Biochemist: The target is a DUF4332 domain-containing protein from Aphanocapsa feldmannii.

Target sequence: MLPDVPRHLRQEARALEACGIDSWAALSRLDDGALARAVRLHGADLRRLRRLRGQALLMQGTGLAVHEAAALLYAGIADVKGLATSQPEQLHRHIGRLTRALGGRAIPCPSLATVQRWVVAARRCRG

Starting binder: SRRERNRKLARKLQRELQRLVEEFKAAVDNYEKAEKVLRKAERLYERISEKLDPHGSGPFERVADKVELFLILIQLYLARQAQ

A model of the two together, with the target as the first chain:
């Protein structure tokens, strides 16, 4: 099963495992037809599978953790190219606003240095 | 109109999310209360999921995205408290 999957997505992770997909790298390579098969054969939700694949795509080559990729996706960063072209200070402020709005002080916001490392890693993936 | 009713309902669901967010913030030093908020947020997410357009557009998508991020953040909090 995909490692570190959030609890609300465990059904989707089980469906992917039944299709032979148990790594984020493998998930990042699936096309829409493969996701549709997981829906038909194992009862997964297509929207949630597309979200997991989006997270997988962001993780490849960047070293992002699962929750970091998820936060970036919800902040509007859809892929490595979008991350690579981001202004780190602007992205940091946006992620901070989202995180504080939803979790307050319970969840630390990523530092500017952390966001800078994400952007640098994404730029290295582009070459 | 249906569009207008759906926008009104989406705003209502957003307010429900905001109440859960405040409940979570008040529960940050109480694992059991924070876990209850997670369960409430999961139920809210399932209710919103029933309203999502199969084509991936409509007024409920933004609220669903916010609830999903909230679920991820609470789960991170709970995982850290369990360590």
């Amino acid at each position: 099963m995909l490692p570190d999957v959030p609890r609300h997505l465990r059904q989707e992770a089980r469906a992917l495992e039944a299709c032979g997909i148990d790594s984020w790298a493998a998930l990042s390579r699936l096309d829409d037809g493969a996701l549709a098969r997981a829906v038909r054969l194992h009862g997964a939700d297509l929207r949630r599978l597309r979200r997991l694949r989006g997270q997988a795509l962001l993780m490849q080559g960047t070293g992002l953790a699962v929750h970091e990729a998820a936060a970036l996706l919800y902040a509007g960063i859809a892929d490595v190219k979008g991350l690579a072209t981001s202004q780190p200070e602007q992205l940091h402020r946006h992620i901070g606003r989202l995180t504080r709005a939803l979790g307050g002080r319970a969840i630390p916001c990523p530092s500017l240095a952390t966001v800078q490392r994400w952007v640098v890693a994404a730029r290295r993936c582009r070459g | 109109s249906r569009r207008e009713r759906n926008r009104k309902l989406a705003r209502k669901l957003q307010r429900e999310l905001q109440r859960l967010v405040e409940e979570f913030k008040a529960a940050v030093d109480n694992y059991e209360k924070a876990e209850k908020v997670l369960r409430k947020a999961e139920r809210l997410y399932e209710r919103i999921s029933e309203k999502l357009d199969p084509h991936g557009s409509g007024p409920f998508e933004r609220v669903a995205d916010k609830v999903e991020l909230f679920l991820i953040l609470i789960q991170l909090y709970l995982a850290r408290q369990a360590q």

Structural biologist: All the structures and binding outcomes here are computed predictions, not measurements.

Biochemist: Do Leu38→Gln and Leu76→Thr make the binder stickier?

Structural biologist: No, the prediction is less sticky. On helix 2, Gln38 hydrogen-bonds to target Arg7 where leucine packed against it. On helix 3, Thr76 keeps target His67 and adds Ile107. Losing greasy surface may cost something, but neither mutation can be blamed alone.

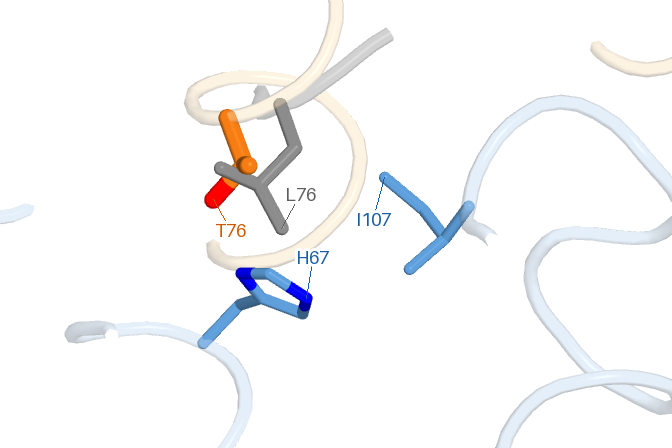
Leu76→Thr beside target His67 and Ile107, with the old side chain gray, the new one orange and target residues blue. Only one of the repeated predictions is pictured each time, with dashes for its possible hydrogen bonds; some don't hold up in repeat predictions, and the text doesn't count them.

Biochemist: Is Leu69→Asn better or worse than the starting design?

Structural biologist: Far worse, with no reliable binding arrangement predicted. Leu69, on helix 3, nestles among target Ala71, Tyr74 and Leu102. That hydrophobic patch probably offers a polar amide little in return for shedding water.

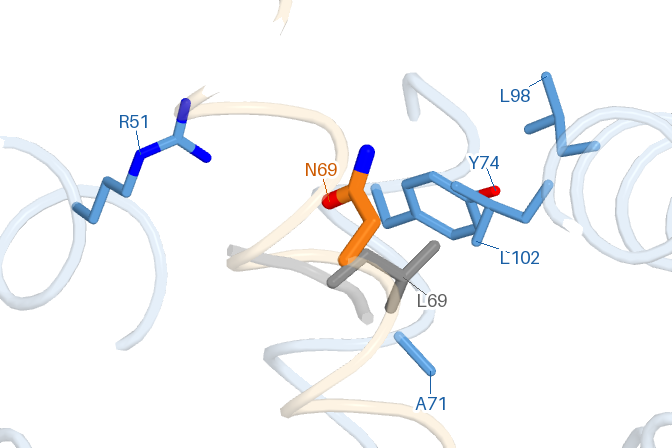
Leu69→Asn with target Ala71, Tyr74, Leu98 and Leu102.

Biochemist: Does Leu76→Glu reduce affinity?

Structural biologist: No, predicted affinity hardly moves. Glutamate still lies against target His67 and adds a hydrogen bond to it, so this position seems to tolerate charge.

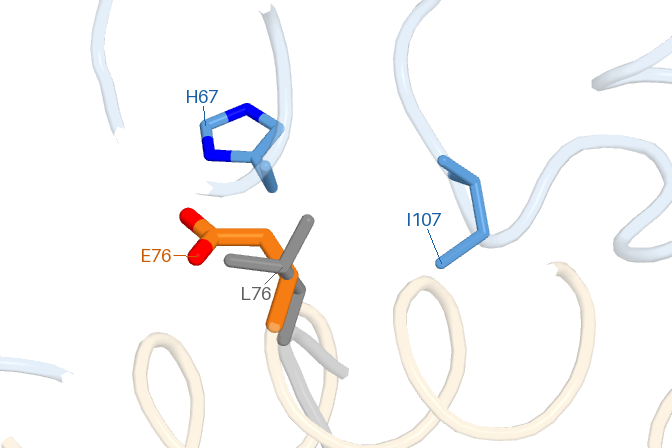
Leu76→Glu near target His67 and Ile107.

Biochemist: Do Phe24→Tyr and Tyr77→Met tighten binding?

Structural biologist: No, computed binding is about equal. The binder shifts, and both residues leave target Ala106 for Pro108, with position 24 also leaving Gly103. This target loop appears to accept more than one packing arrangement.

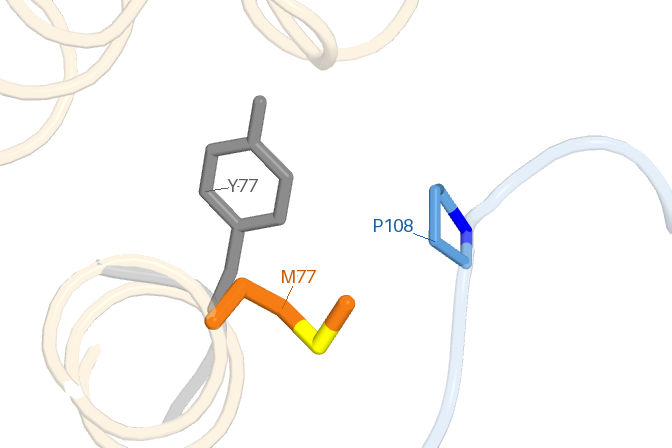
Tyr77→Met near target Pro108, with the old binder laid onto the new pose.

Biochemist: Would Asp53→Arg be worth ordering?

Structural biologist: Predicted binding improves, making this the running best. Neither side chain at this loop position steadily touches the target. Elsewhere, binder Phe24 gains target Ile107, Leu73 gains Thr99, and Gln75 hydrogen-bonds to His8. The effect looks indirect, and the contacts don't reveal its cause.

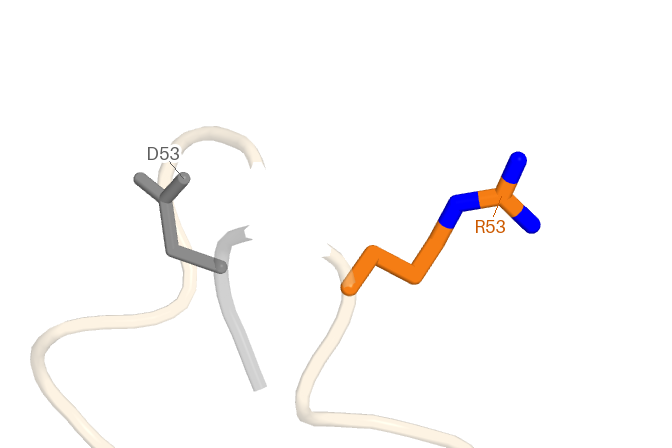
Asp53→Arg, with no target residue close enough to draw.

Biochemist: Does Asp65→Asn weaken binding?

Structural biologist: No, it is predicted to stay level. On helix 3, salt bridges to target Arg47 and Arg51 become hydrogen bonds, and packing on Tyr74 disappears. The negative charge here seems dispensable.

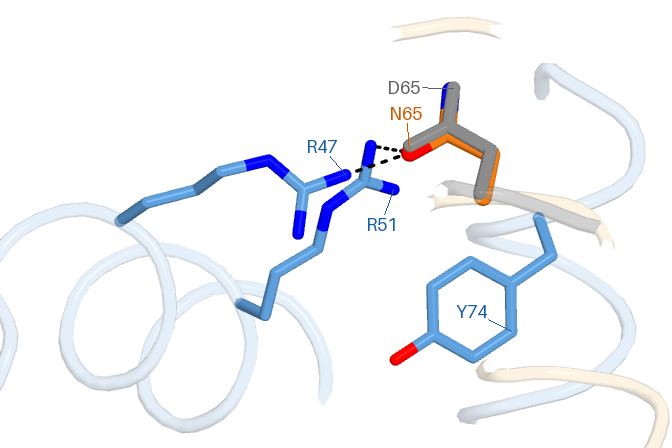
Asp65→Asn with target Arg47, Arg51 and Tyr74.

Biochemist: Is the binder stickier with Glu42→Lys and Arg80→Met?

Structural biologist: No, it is modelled as less sticky, and it shifts. Position 42, on helix 2, loses its salt bridge to target Arg7, while position 80, on helix 3, lets go of target Pro108. Lysine may repel the arginine, though either mutation could be responsible.

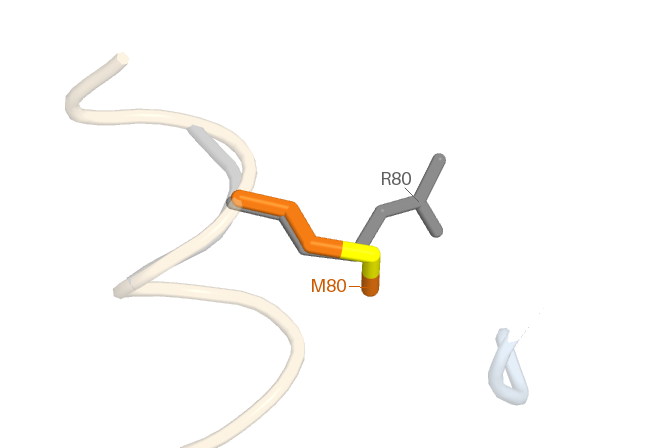
Arg80→Met, with the old binder laid onto the new pose and no target residue close enough to draw.

Biochemist: How does Lys25→Arg with Asp65→Asn compare with the running best?

Structural biologist: About the same, in the prediction. On helix 1, Arg25 keeps lysine's hydrogen bond to the backbone of target Ala101 and adds Arg100, but stops packing on Gly103 and Gly104. Asn65 again replaces salt bridges with hydrogen bonds.

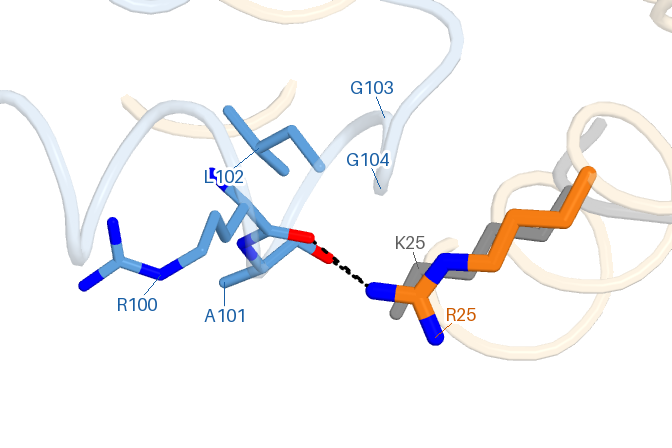
Lys25→Arg alongside the target stretch from Arg100 to Gly104.

Biochemist: Do Leu69→Met and Ile72→Leu lower affinity?

Structural biologist: No, they raise predicted affinity, and both carry forward. Met69 retains target Ala71, Tyr74 and Leu102. A helical turn away, Leu72 gives up target Pro6, keeps His67 and Ala70, and reaches Ala71 and Tyr74. Together, these flexible hydrophobic residues may fit the target helix more closely.

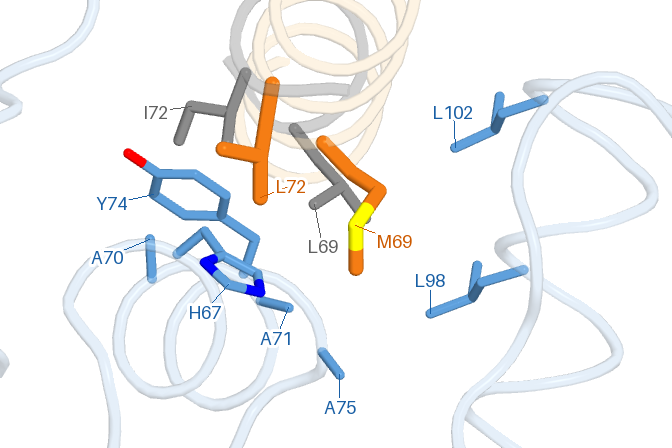
Ile72→Leu and Leu69→Met with target His67, Ala70, Ala71, Tyr74 and Leu102.

Biochemist: Do Asp65→Ala and Leu72→Glu strengthen the grip?

Structural biologist: No, the expected grip is similar. Ala65 loses the salt bridges and only grazes target Arg47 and Tyr74. Glu72 keeps target Tyr74 but trades His67, Ala70 and Ala71 for Pro6 and His8. Reaching toward that loop may let its charge avoid burial.

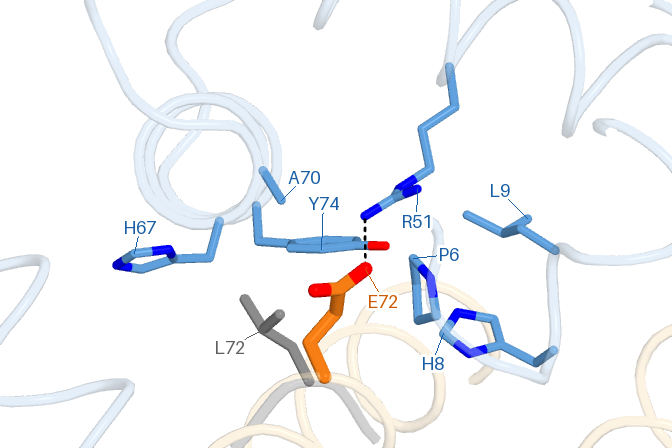
Leu72→Glu with target Pro6, His8, His67, Ala70 and Tyr74.

Biochemist: Should I order the variant with Leu38→Trp and Glu42→Phe?

Structural biologist: The prediction is better binding, so it becomes the running best. Trp38 keeps target Arg7 and adds His8, while Phe42 exchanges the Arg7 salt bridge for packing on His8. Aromatic rings suit the flat faces of arginine and histidine, which may explain the pair's gain.

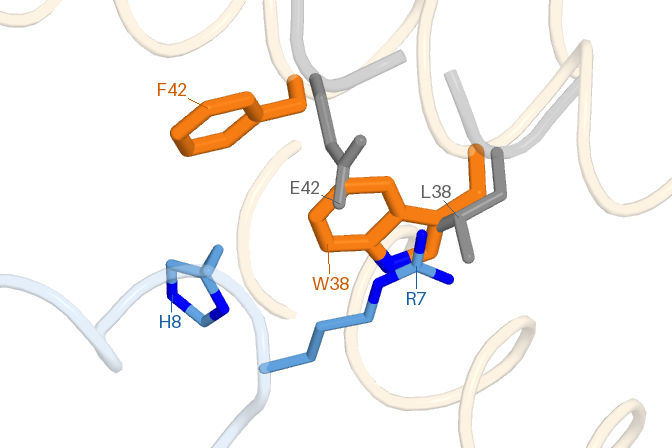
Leu38→Trp and Glu42→Phe with target Arg7 and His8.

Biochemist: Do Asp65→Leu and Glu68→Val cost affinity?

Structural biologist: Yes, predicted affinity collapses, and the binder finds no convincing placement. Both original residues form salt bridges with target Arg51. Glu68, also on helix 3, hydrogen-bonds to target His8 and packs on it and Tyr74. Earlier tolerance at 65 makes Glu68 the likelier loss, though leucine may also fit badly.

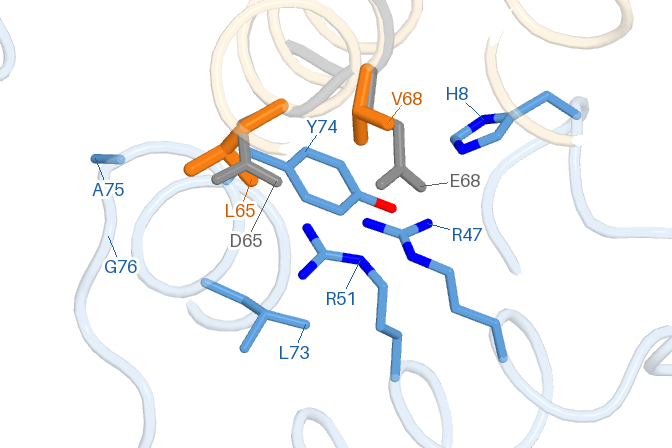
Glu68→Val and Asp65→Leu on the earlier design's pose, with target His8, Arg47, Arg51 and Tyr74.

Biochemist: Does Ser49→Pro make it stickier?

Structural biologist: No, modelled binding weakens. Serine's hydrogen bond to target Arg48 disappears, and nearby binder Leu52 loses target Arg47. Proline lacks both a hydroxyl and a backbone NH, so it may also distort helix 2.

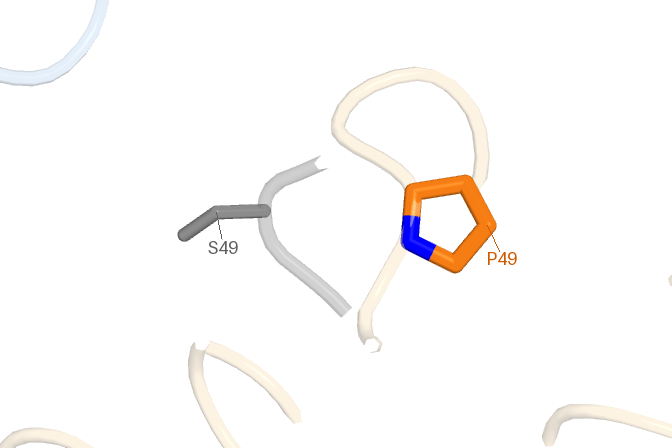
Ser49→Pro, with the old binder laid onto the new pose and no target residue close enough to draw.

Biochemist: Better or worse with Glu68→Leu and Leu71→Gln?

Structural biologist: Predicted to be far worse, with no dependable bound structure. Leucine cannot make glutamate's polar bonds to target His8 and Arg51, and glutamine replaces a hydrophobic helix 3 residue that rests on His8. Suspicion falls on Glu68 again, although it is never changed alone.

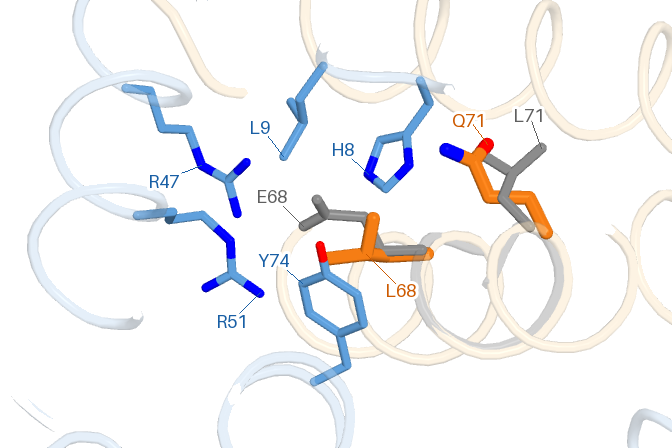
Glu68→Leu and Leu71→Gln on the earlier design's pose, with target His8, Arg51 and Tyr74.

Biochemist: Do Val28→Ala and Tyr77→Asp reduce affinity?

Structural biologist: No, computed affinity holds. Both positions stop packing on target Ala106, and 77 also loses Ile107. Instead, Ala28's backbone hydrogen-bonds to target Arg105, and Asp77 forms a salt bridge with it. Polar bonds plausibly compensate for the lost packing.

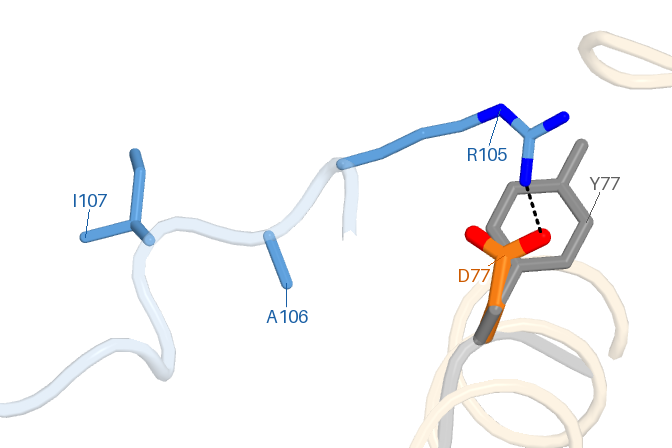
Tyr77→Asp with target Arg105, Ala106 and Ile107.

Biochemist: Is it stickier with Phe70→His and Leu72→Phe?

Structural biologist: No, far less sticky in the prediction. His70 still touches target Leu102, though with a more polar ring. Phe72 keeps leucine's partners and adds target His67, but binder Met69 loses target Ala71 and Ala75. The larger ring may crowd the methionine out.

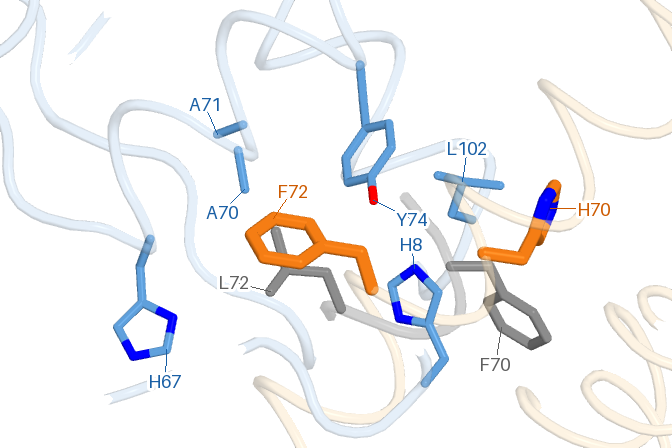
Leu72→Phe and Phe70→His with target His67, Ala70, Ala71, Tyr74 and Leu102.

Biochemist: How do Trp38→Phe and Leu52→Asp fare against the running best?

Structural biologist: Predicted binding drops sharply. Phe38 keeps target Arg7 but misses His8. In the binder's loop, Asp52 loses leucine's packing on target Arg47 and forms no steady salt bridge. Binder Met69 also loses target Ala71 and Ala75. Either shorter reach at 38 or lost packing at 52 could contribute.

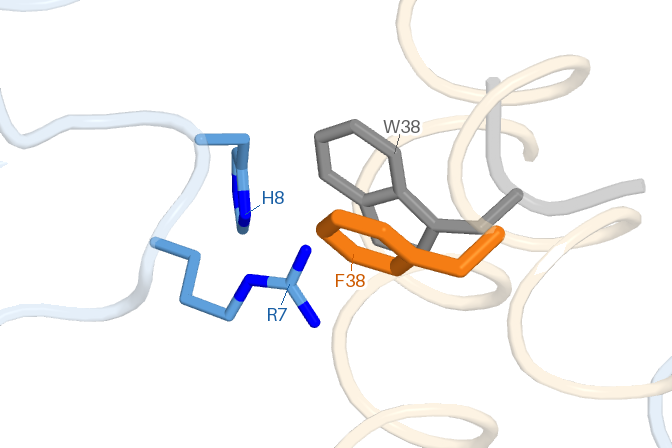
Trp38→Phe with target Arg7 and His8.

Biochemist: Does Lys25→Arg alone weaken binding?

Structural biologist: No, the prediction is essentially unchanged. Arginine keeps the hydrogen bond to target Ala101's backbone and adds one to Arg100's, for no evident benefit.

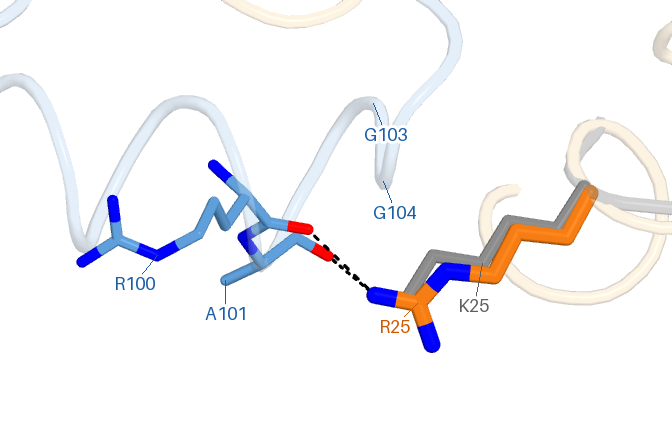
Lys25→Arg near target Arg100, Ala101, Gly103 and Gly104.

Biochemist: Do Leu72→Phe and Ala79→Lys make it stickier?

Structural biologist: No, expected binding is much weaker. Position 79, on helix 3, has no lasting target contact before or after. Phe72 again adds target His67 while binder Met69 loses target Ala71 and Ala75, and binder Leu76 now loses His67. The repetition suggests phenylalanine is too bulky here, though it is never tested alone.

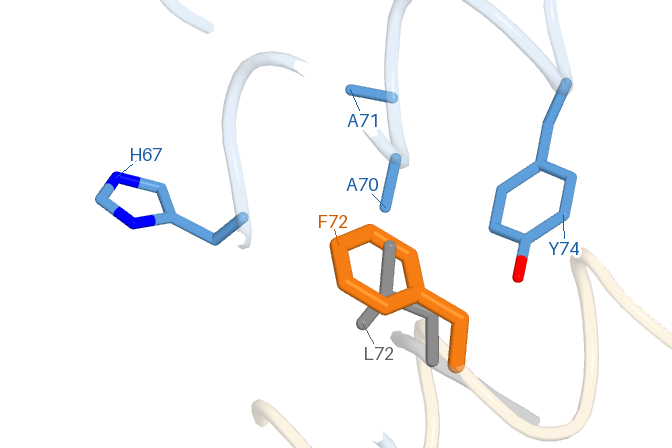
Leu72→Phe with target His67, Ala70, Ala71 and Tyr74.

Biochemist: Which design is best overall?

Structural biologist: The one carrying Leu38→Trp, Glu42→Phe, Asp53→Arg, Leu69→Met and Ile72→Leu. It is predicted to bind far better than the start, with a confidently modelled interface.

Final binder: SRRERNRKLARKLQRELQRLVEEFKAAVDNYEKAEKVWRKAFRLYERISEKLRPHGSGPFERVADKVEMFLLLIQLYLARQAQ

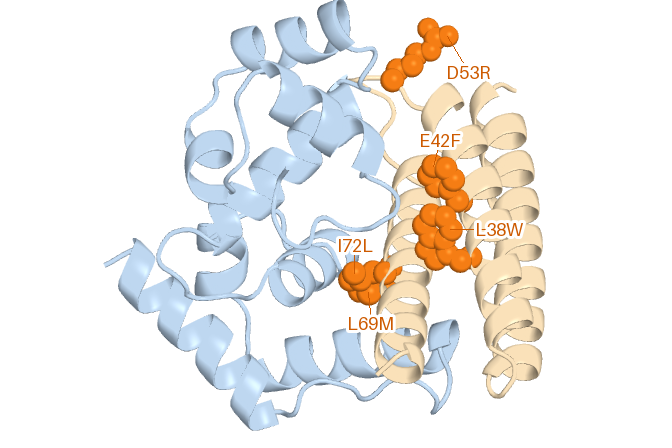
The final complex, with the target pale blue, the binder pale orange and the mutated side chains as orange spheres.

Biochemist: What does this target want from a binder?

Structural biologist: The predictions favor a hydrophobic center on helix 3, with Met69 and Leu72 against the target's Ala70 to Ala75 stretch, and Phe70 and Leu73 against target Leu102. They favor aromatic Trp38 and Phe42 over the target's Arg7–His8 loop, and probably need Glu68 linking target His8 and Arg51. Ser49 and Leu52 are worth keeping beside target Arg48 and Arg47, as is Arg53, whose benefit remains unexplained.

Positions 24, 25, 28, 65, 76 and 77 accept some substitutions with little predicted change. The predictions argue against asparagine at 69 and proline at 49. Judging from paired mutations, they also disfavor phenylalanine at 72, hydrophobic replacements for Glu68, and possibly a positive charge at 42.